# Substitutions in a minibinder against a DUF1987 protein

The target was a DUF1987 domain-containing protein from a Bacteroidota bacterium.

Target sequence: MEKAIYFDATEDTPKVVLDKEKMKFEISGRSLPEDAEKFYETALNWMRNYANEPSSFTDFNINLEYFNSGSVKQVLKILITLEKVVKNGGKVSITWFYNQDDELMEIKGQEIKSILKIPFHLKIIE

Starting binder: EKEFSELSSEEQREAVRDRRKKALADILKDYYEFGGDSSFSEVQEKFQELVRELNNDPNADPEELKEELREFLESSEESQEAYYNRKEEEERQ

Here is the predicted structure of the unmutated complex.
Amino acid sequence: MEKAIYFDATEDTPKVVLDKEKMKFEISGRSLPEDAEKFYETALNWMRNYANEPSSFTDFNINLEYFNSGSVKQVLKILITLEKVVKNGGKVSITWFYNQDDELMEIKGQEIKSILKIPFHLKIIE
Amino acid sequence: EKEFSELSSEEQREAVRDRRKKALADILKDYYEFGGDSSFSEVQEKFQELVRELNNDPNADPEELKEELREFLESSEESQEAYYNRKEEEERQ
Repeated sequence: MEKAIYFDATEDTPKVVLDKEKMKFEISGRSLPEDAEKFYETALNWMRNYANEPSSFTDFNINLEYFNSGSVKQVLKILITLEKVVKNGGKVSITWFYNQDDELMEIKGQEIKSILKIPFHLKIIE
Repeated sequence: EKEFSELSSEEQREAVRDRRKKALADILKDYYEFGGDSSFSEVQEKFQELVRELNNDPNADPEELKEELREFLESSEESQEAYYNRKEEEERQ
């Protein structure tokens, strides 16, 4: 079993929690790393391994206030691993949170939703 | 649950359009899974353009549109270093 990931949020990087035992899957905060591929590498590899033997239900929460173009690509790659979770018999739900006045975050959520073949819910905060 | 032959003519056309859209989406997902670097916003705009063409042009060839998407993905890549180098050169002009 892979050890859980608990990255604390910083001003420029999000909180990342990937914990199979506690069934917690979250990326939240601000995602402005200079090297998004490097920042997300551990989380992506964790998710790829998790998808081989997933829990029966995975509830993945995305709650980003900001993210740069490199982060969009890495988050997309992480969420694509959930299609393999479904292929391997797990049920999934993605919740993409966005603030009511953040059109860009809503648009990015809709764009990613249009590509994925799994349950993807856009949810307004406040 | 429904067999394709049991669908109405309109439902059959929608199923074909959905299958073709999903085939284009698979190209995008593969591209990014294998480390593709193109801007997601630009790629999404191109994807939507091609989906509209599939839906609106009865003569559209899905295989040609897939190849058009692959060519767009290849041509739209620009490394961060190449971008900055080009901008610096333009400023010196």

All structures and changes in binding came from prediction, not from measurement.

## Gly36 to Ala and Asp37 to Gln

In the binder's loop, Gly36 grazed target Lys73, while Asp37 held that lysine through a salt bridge and a backbone hydrogen bond. The design was expected to be a much weaker binder than its parent, the starting sequence. No reliable complex emerged. Lost charge or reduced loop flexibility could have been responsible.

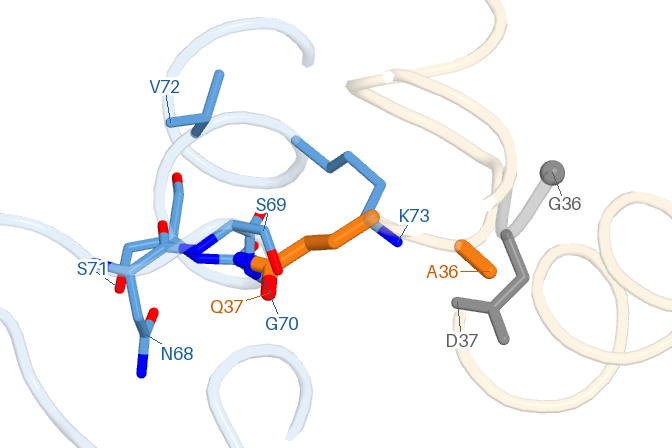
Gly36 to Ala and Asp37 to Gln overlaid on the parent's pose near target Lys73, with old side chains gray, new ones orange and target residues blue. Each close-up shows one of several predicted models, with close polar atoms joined by dashes; the text goes by what most predictions agree on, which may be fewer bonds.

## Ser38 to Asp and Gln44 to Lys

Loop residue Ser38 lightly touched target Lys73. Gln44, in helix 2, lay against target Glu111 and hydrogen-bonded to Ser114. A much weaker binder was expected. Its placement was uncertain, and the effects of the two new charges could not be separated.

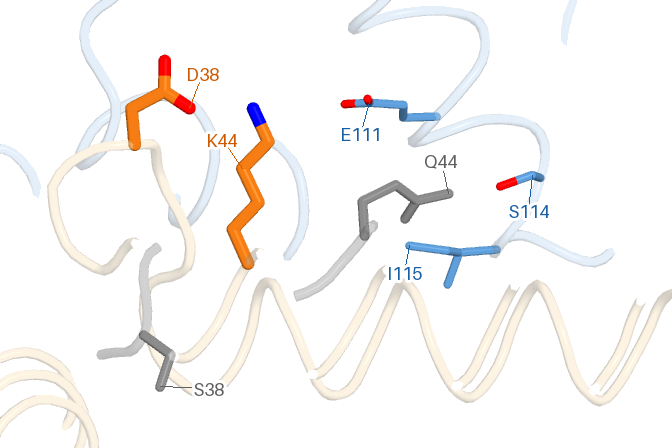
Ser38 to Asp and Gln44 to Lys on the parent's pose, with target Glu111, Ser114 and Ile115.

## Glu33 to Asp

Glu33, in helix 1, rested against target Ile80. This design was also expected to be a much weaker binder, and it had no dependable pose. Aspartate keeps the charge but is shorter and less suited to helices, so reach or helix stability may have mattered.

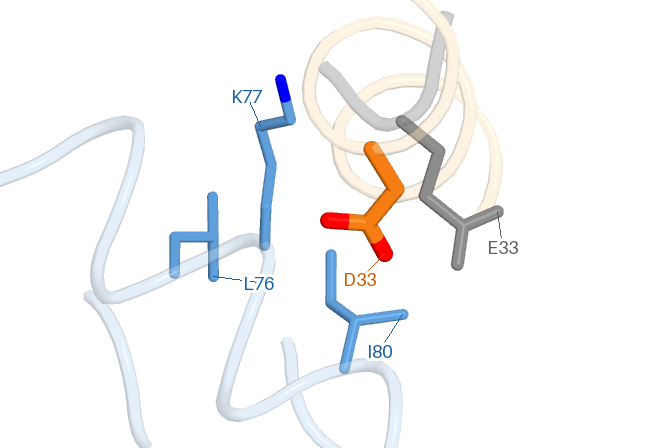
Glu33 to Asp on the parent's pose, with target Leu76, Lys77 and Ile80.

## Ser38 to Phe and Leu69 to Phe

Ser38 only brushed target Lys73, and Leu69, in helix 3, had no consistent target contact. The pair was expected to give a weaker binder. The complex was poorly defined, and the original contacts did not explain the loss.

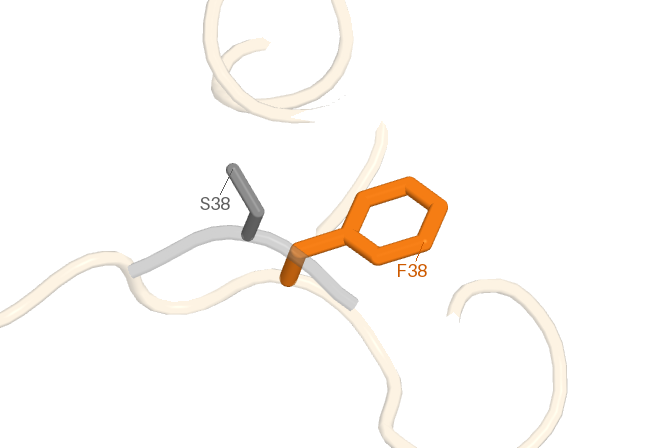
Ser38 to Phe, with no target residue close enough to draw.

## Lys29 to Met and Phe47 to Trp

Lys29, in helix 1, lay across target Ile80, Glu83 and Ile115, forming a salt bridge with Glu83 despite the nearby positive charge of Lys117. Phe47, in helix 2, grazed target Ser114. The design was expected to be a weaker binder. It could not be placed reliably, perhaps because methionine cannot form the salt bridge, although the bulkier tryptophan may have contributed.

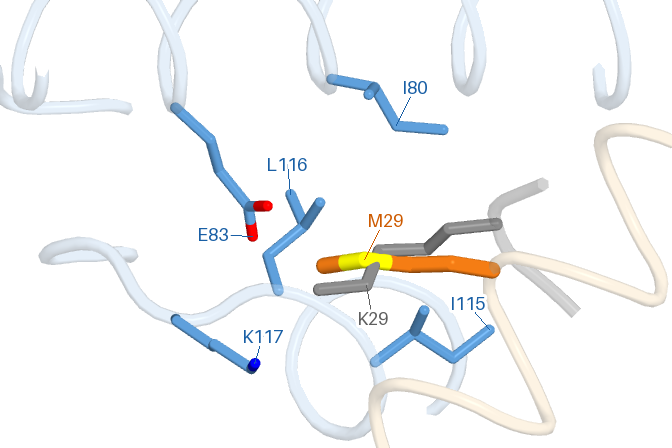
Lys29 to Met on the parent's pose, with target Ile80, Glu83, Ile115 and Lys117.

## Lys29 to Phe and Ser38 to Tyr

These substitutions replaced the lysine paired with target Glu83 and the serine beside target Lys73. Binding was expected to be about as strong as the parent's, which was retained. The pose differed, however: Phe29 met target Ser69, Gly70 and Lys73, and Tyr38 brushed Leu104. The result therefore did not show that the original interface could spare Lys29.

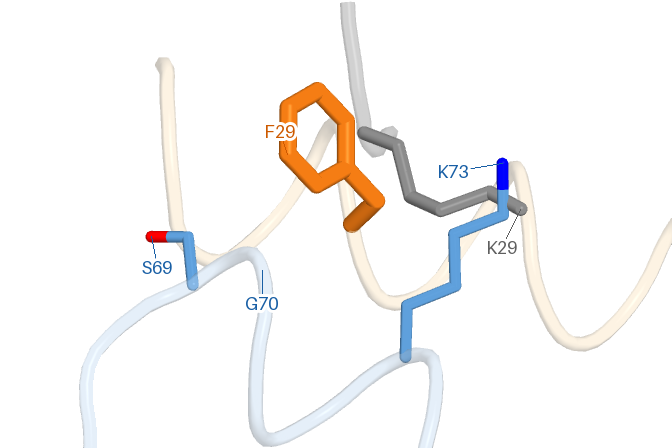
Lys29 to Phe with the parent overlaid on the variant's pose, beside target Ser69, Gly70 and Lys73.

## Phe40 to Asp and Gln44 to Ile

Phe40, in helix 2, nestled among target Val72, Leu76, Glu111, Ile112 and Ile115, while Gln44 contacted Glu111 and Ser114. The expectation was a much weaker binder. No convincing pose was found. A carboxylate probably suited this largely hydrophobic patch poorly, though the isoleucine could have shared the blame.

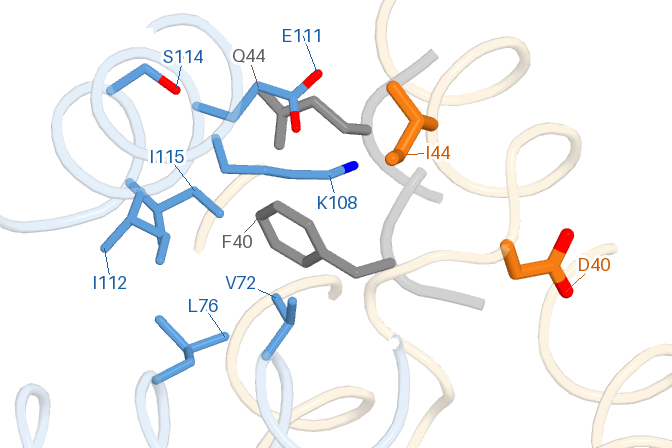
Phe40 to Asp and Gln44 to Ile on the parent's pose, with target Val72, Leu76, Glu111, Ile112 and Ile115.

## Gln44 to Phe

This substitution changed only the glutamine that touched target Glu111 and hydrogen-bonded to Ser114. The design was expected to be a much stronger binder and became the parent. Phe44 lay against target Glu111 and Ile115. Binder Lys22 and Lys29 gained hydrogen bonds to the target backbone at Ser114 and Ile115, respectively, and Phe40 reached target Lys108. Covering Ile115 with a ring apparently outweighed the lost hydrogen bond.

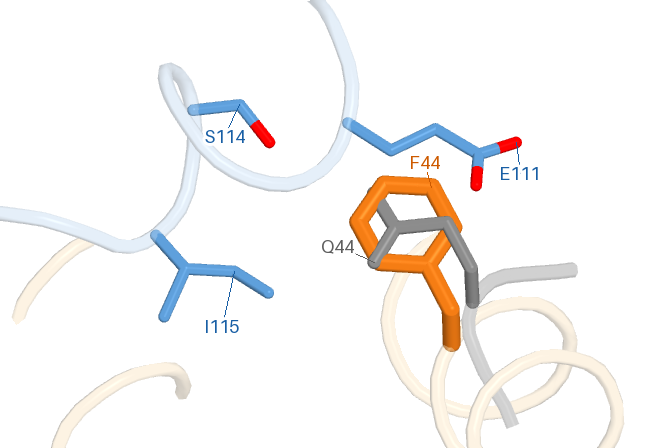
Gln44 to Phe, with target Glu111, Ser114 and Ile115.

## Phe44 to Leu

Leucine replaced the ring that covered target Glu111 and Ile115. A much weaker binder was expected, with no trustworthy pose. Hydrophobicity alone seemed insufficient here, and the size or flat face of phenylalanine probably mattered.

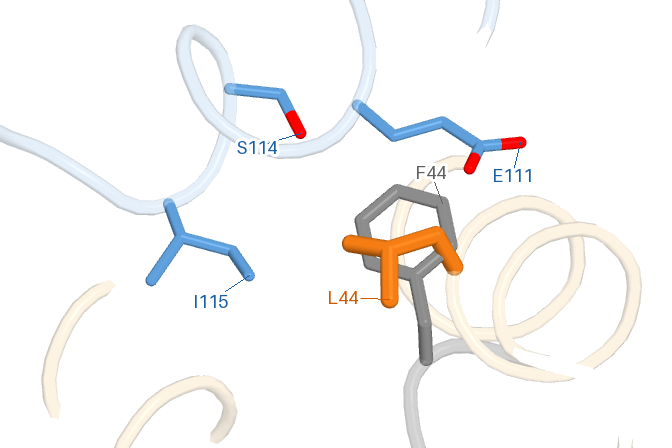
Phe44 to Leu, with target Glu111, Ser114 and Ile115.

## Leu28 to His

Leu28, in helix 1, made only glancing contact with target Leu76 and Ile115. The histidine design was expected to be a much weaker binder. Its position on the target was unresolved. A polar ring may have fitted badly beside these hydrophobic residues or disturbed the binder's own packing.

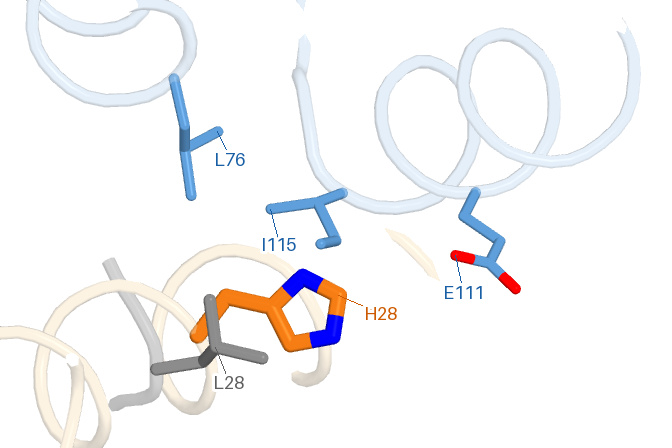
Leu28 to His on the parent's pose, with target Leu76, Glu111 and Ile115.

## Tyr32 to Phe and Gln80 to His

Tyr32, in helix 1, leaned on target Lys73 and Leu76, whereas Gln80, in helix 3, had no lasting target contact. The design was expected to be an equally strong binder, roughly, and was not carried forward. Phe32 kept both contacts, suggesting that the hydroxyl was dispensable, and His80 stayed out of the interface. Target Lys73 lost its salt bridge with binder Asp37 but gained hydrogen bonds to the backbone of binder Gly36 and Ser38.

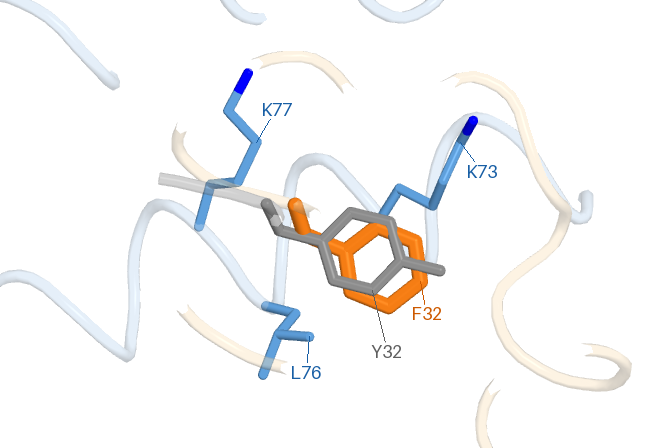
Tyr32 to Phe, with target Lys73, Leu76 and Lys77.

## Lys29 to Glu

In the parent, Lys29 paired with target Glu83, lay against Ile80 and Ile115, and hydrogen-bonded to the Ile115 backbone. Reversing its charge was expected to make a much weaker binder. No reliable pose remained. Glutamate would probably repel Glu83 and could not donate the hydrogen bond.

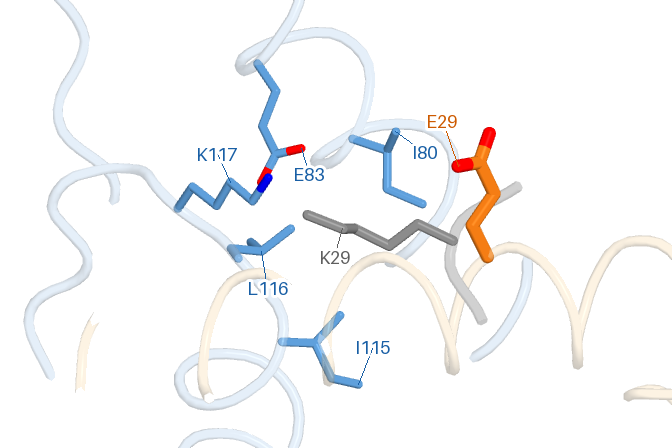
Lys29 to Glu on the parent's pose, with target Ile80, Glu83, Ile115 and Lys117.

## Phe40 to Gln

The ring of Phe40 contacted target Val72, Leu76, Lys108, Glu111 and Ile115. With glutamine, the design was expected to be a much weaker binder, and the complex was uncertain. Together with the earlier aspartate design, this suggested that the patch needed a large nonpolar side chain.

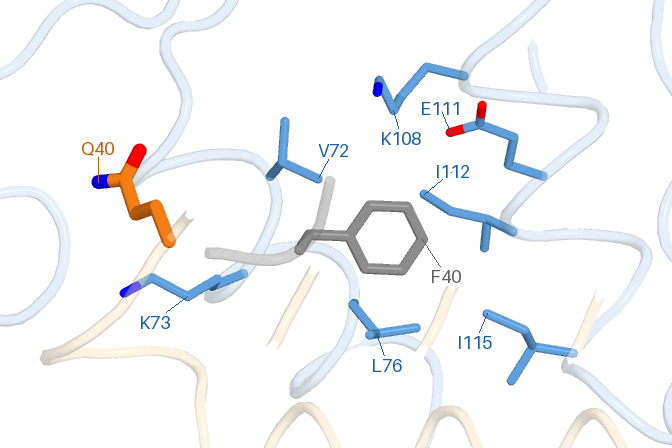
Phe40 to Gln on the parent's pose, with target Val72, Leu76, Lys108, Glu111 and Ile115.

## Asp26 to Ser

Asp26, in helix 1, formed a salt bridge with target Lys117. The serine design was expected to be a weaker binder. Ser26 merely grazed that lysine, and a contact gained between binder Phe40 and target Ile112 apparently did not offset the lost charge pair.

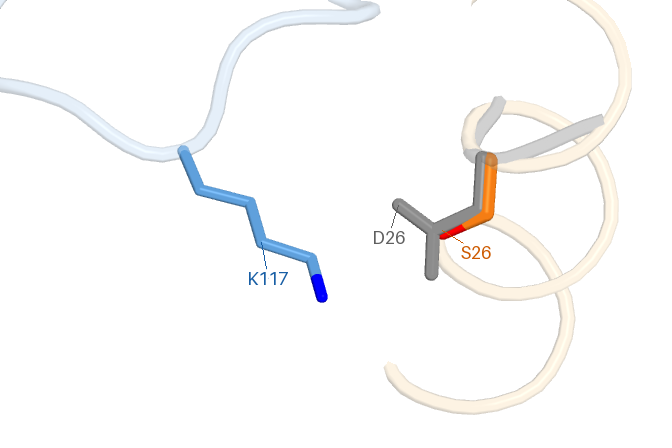
Asp26 to Ser, with target Lys117.

## Val16 to Ile and Lys22 to Tyr

Both positions lay in helix 1. Val16 had no regular target contact, while Lys22 touched target Lys117 and hydrogen-bonded to the backbone of Ser114 and Leu116. The design was expected to be a stronger binder and became the parent.

Ile16 remained outside the interface, and Tyr22 lay against target Lys117. Binder Lys21 now hydrogen-bonded to the target's Ser114 backbone, and Phe40 contacted target Ile112. Target Lys117 lost both its salt bridge with binder Asp26 and its unfavorable proximity to binder Lys29. Less crowding of positive charges may have helped, but neither substitution was tested alone.

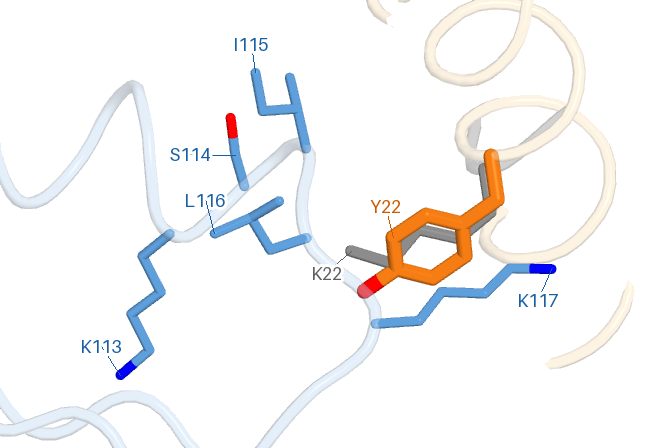
Lys22 to Tyr, with target Ser114, Leu116 and Lys117.

## Val43 to Asp

Val43, in helix 2, made no persistent contact with the target. Aspartate there was expected to give a much weaker binder. Asp43 also lacked steady contacts, yet the binder adopted a different pose. The charge may have disrupted the helix bearing Phe40 and Phe44.

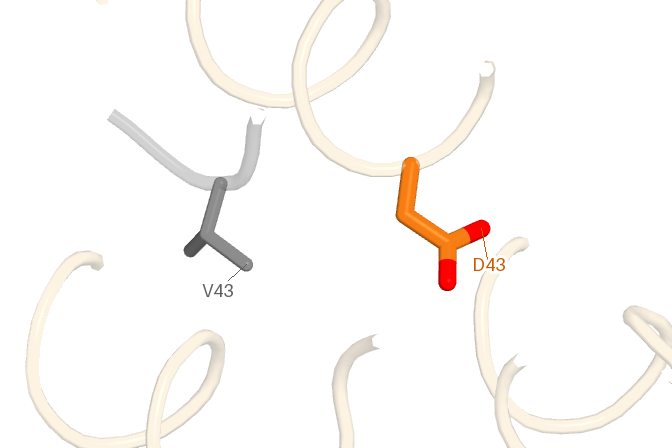
Val43 to Asp with the parent overlaid on the variant's pose and no target residue close enough to draw.

## The final design

The best design combined Gln44 to Phe, Val16 to Ile and Lys22 to Tyr. It was expected to be a much stronger binder than the starting sequence, and its interface was modelled with confidence.

Final binder: EKEFSELSSEEQREAIRDRRKYALADILKDYYEFGGDSSFSEVFEKFQELVRELNNDPNADPEELKEELREFLESSEESQEAYYNRKEEEERQ

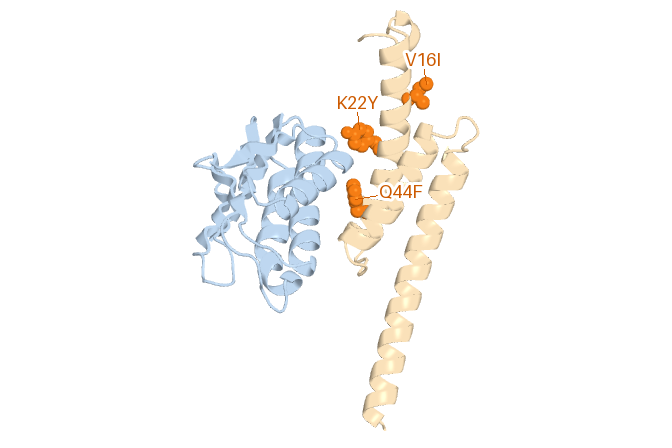
The final complex, with the target pale blue, the binder pale orange and substituted side chains as orange spheres.

## What the predictions favored

The predictions favored aromatic rings over the target's hydrophobic surface: binder Phe40 among target Val72, Leu76, Ile112 and Ile115, and binder Phe44 against target Glu111 and Ile115. Binder Ala25 and Phe47 also contacted Ile115, and either tyrosine or phenylalanine at binder position 32 covered target Lys73 and Leu76.

Around this patch, they favored complementary charges with enough reach. Binder Lys29 paired with target Glu83, and binder Glu33 lay on target Ile80 and, in the final model, paired with Arg48. Target Lys73 was met by Asp37 or the backbone of the binder's loop. Target Lys117 was served by a salt bridge from binder Asp26 or, in the best design, by the ring of Tyr22.

The changes to avoid in the binder were polar side chains at 28 and 40, leucine at 44, a shorter acid at 33, and negative charge at 29 or 43, even though position 43 did not steadily touch the target.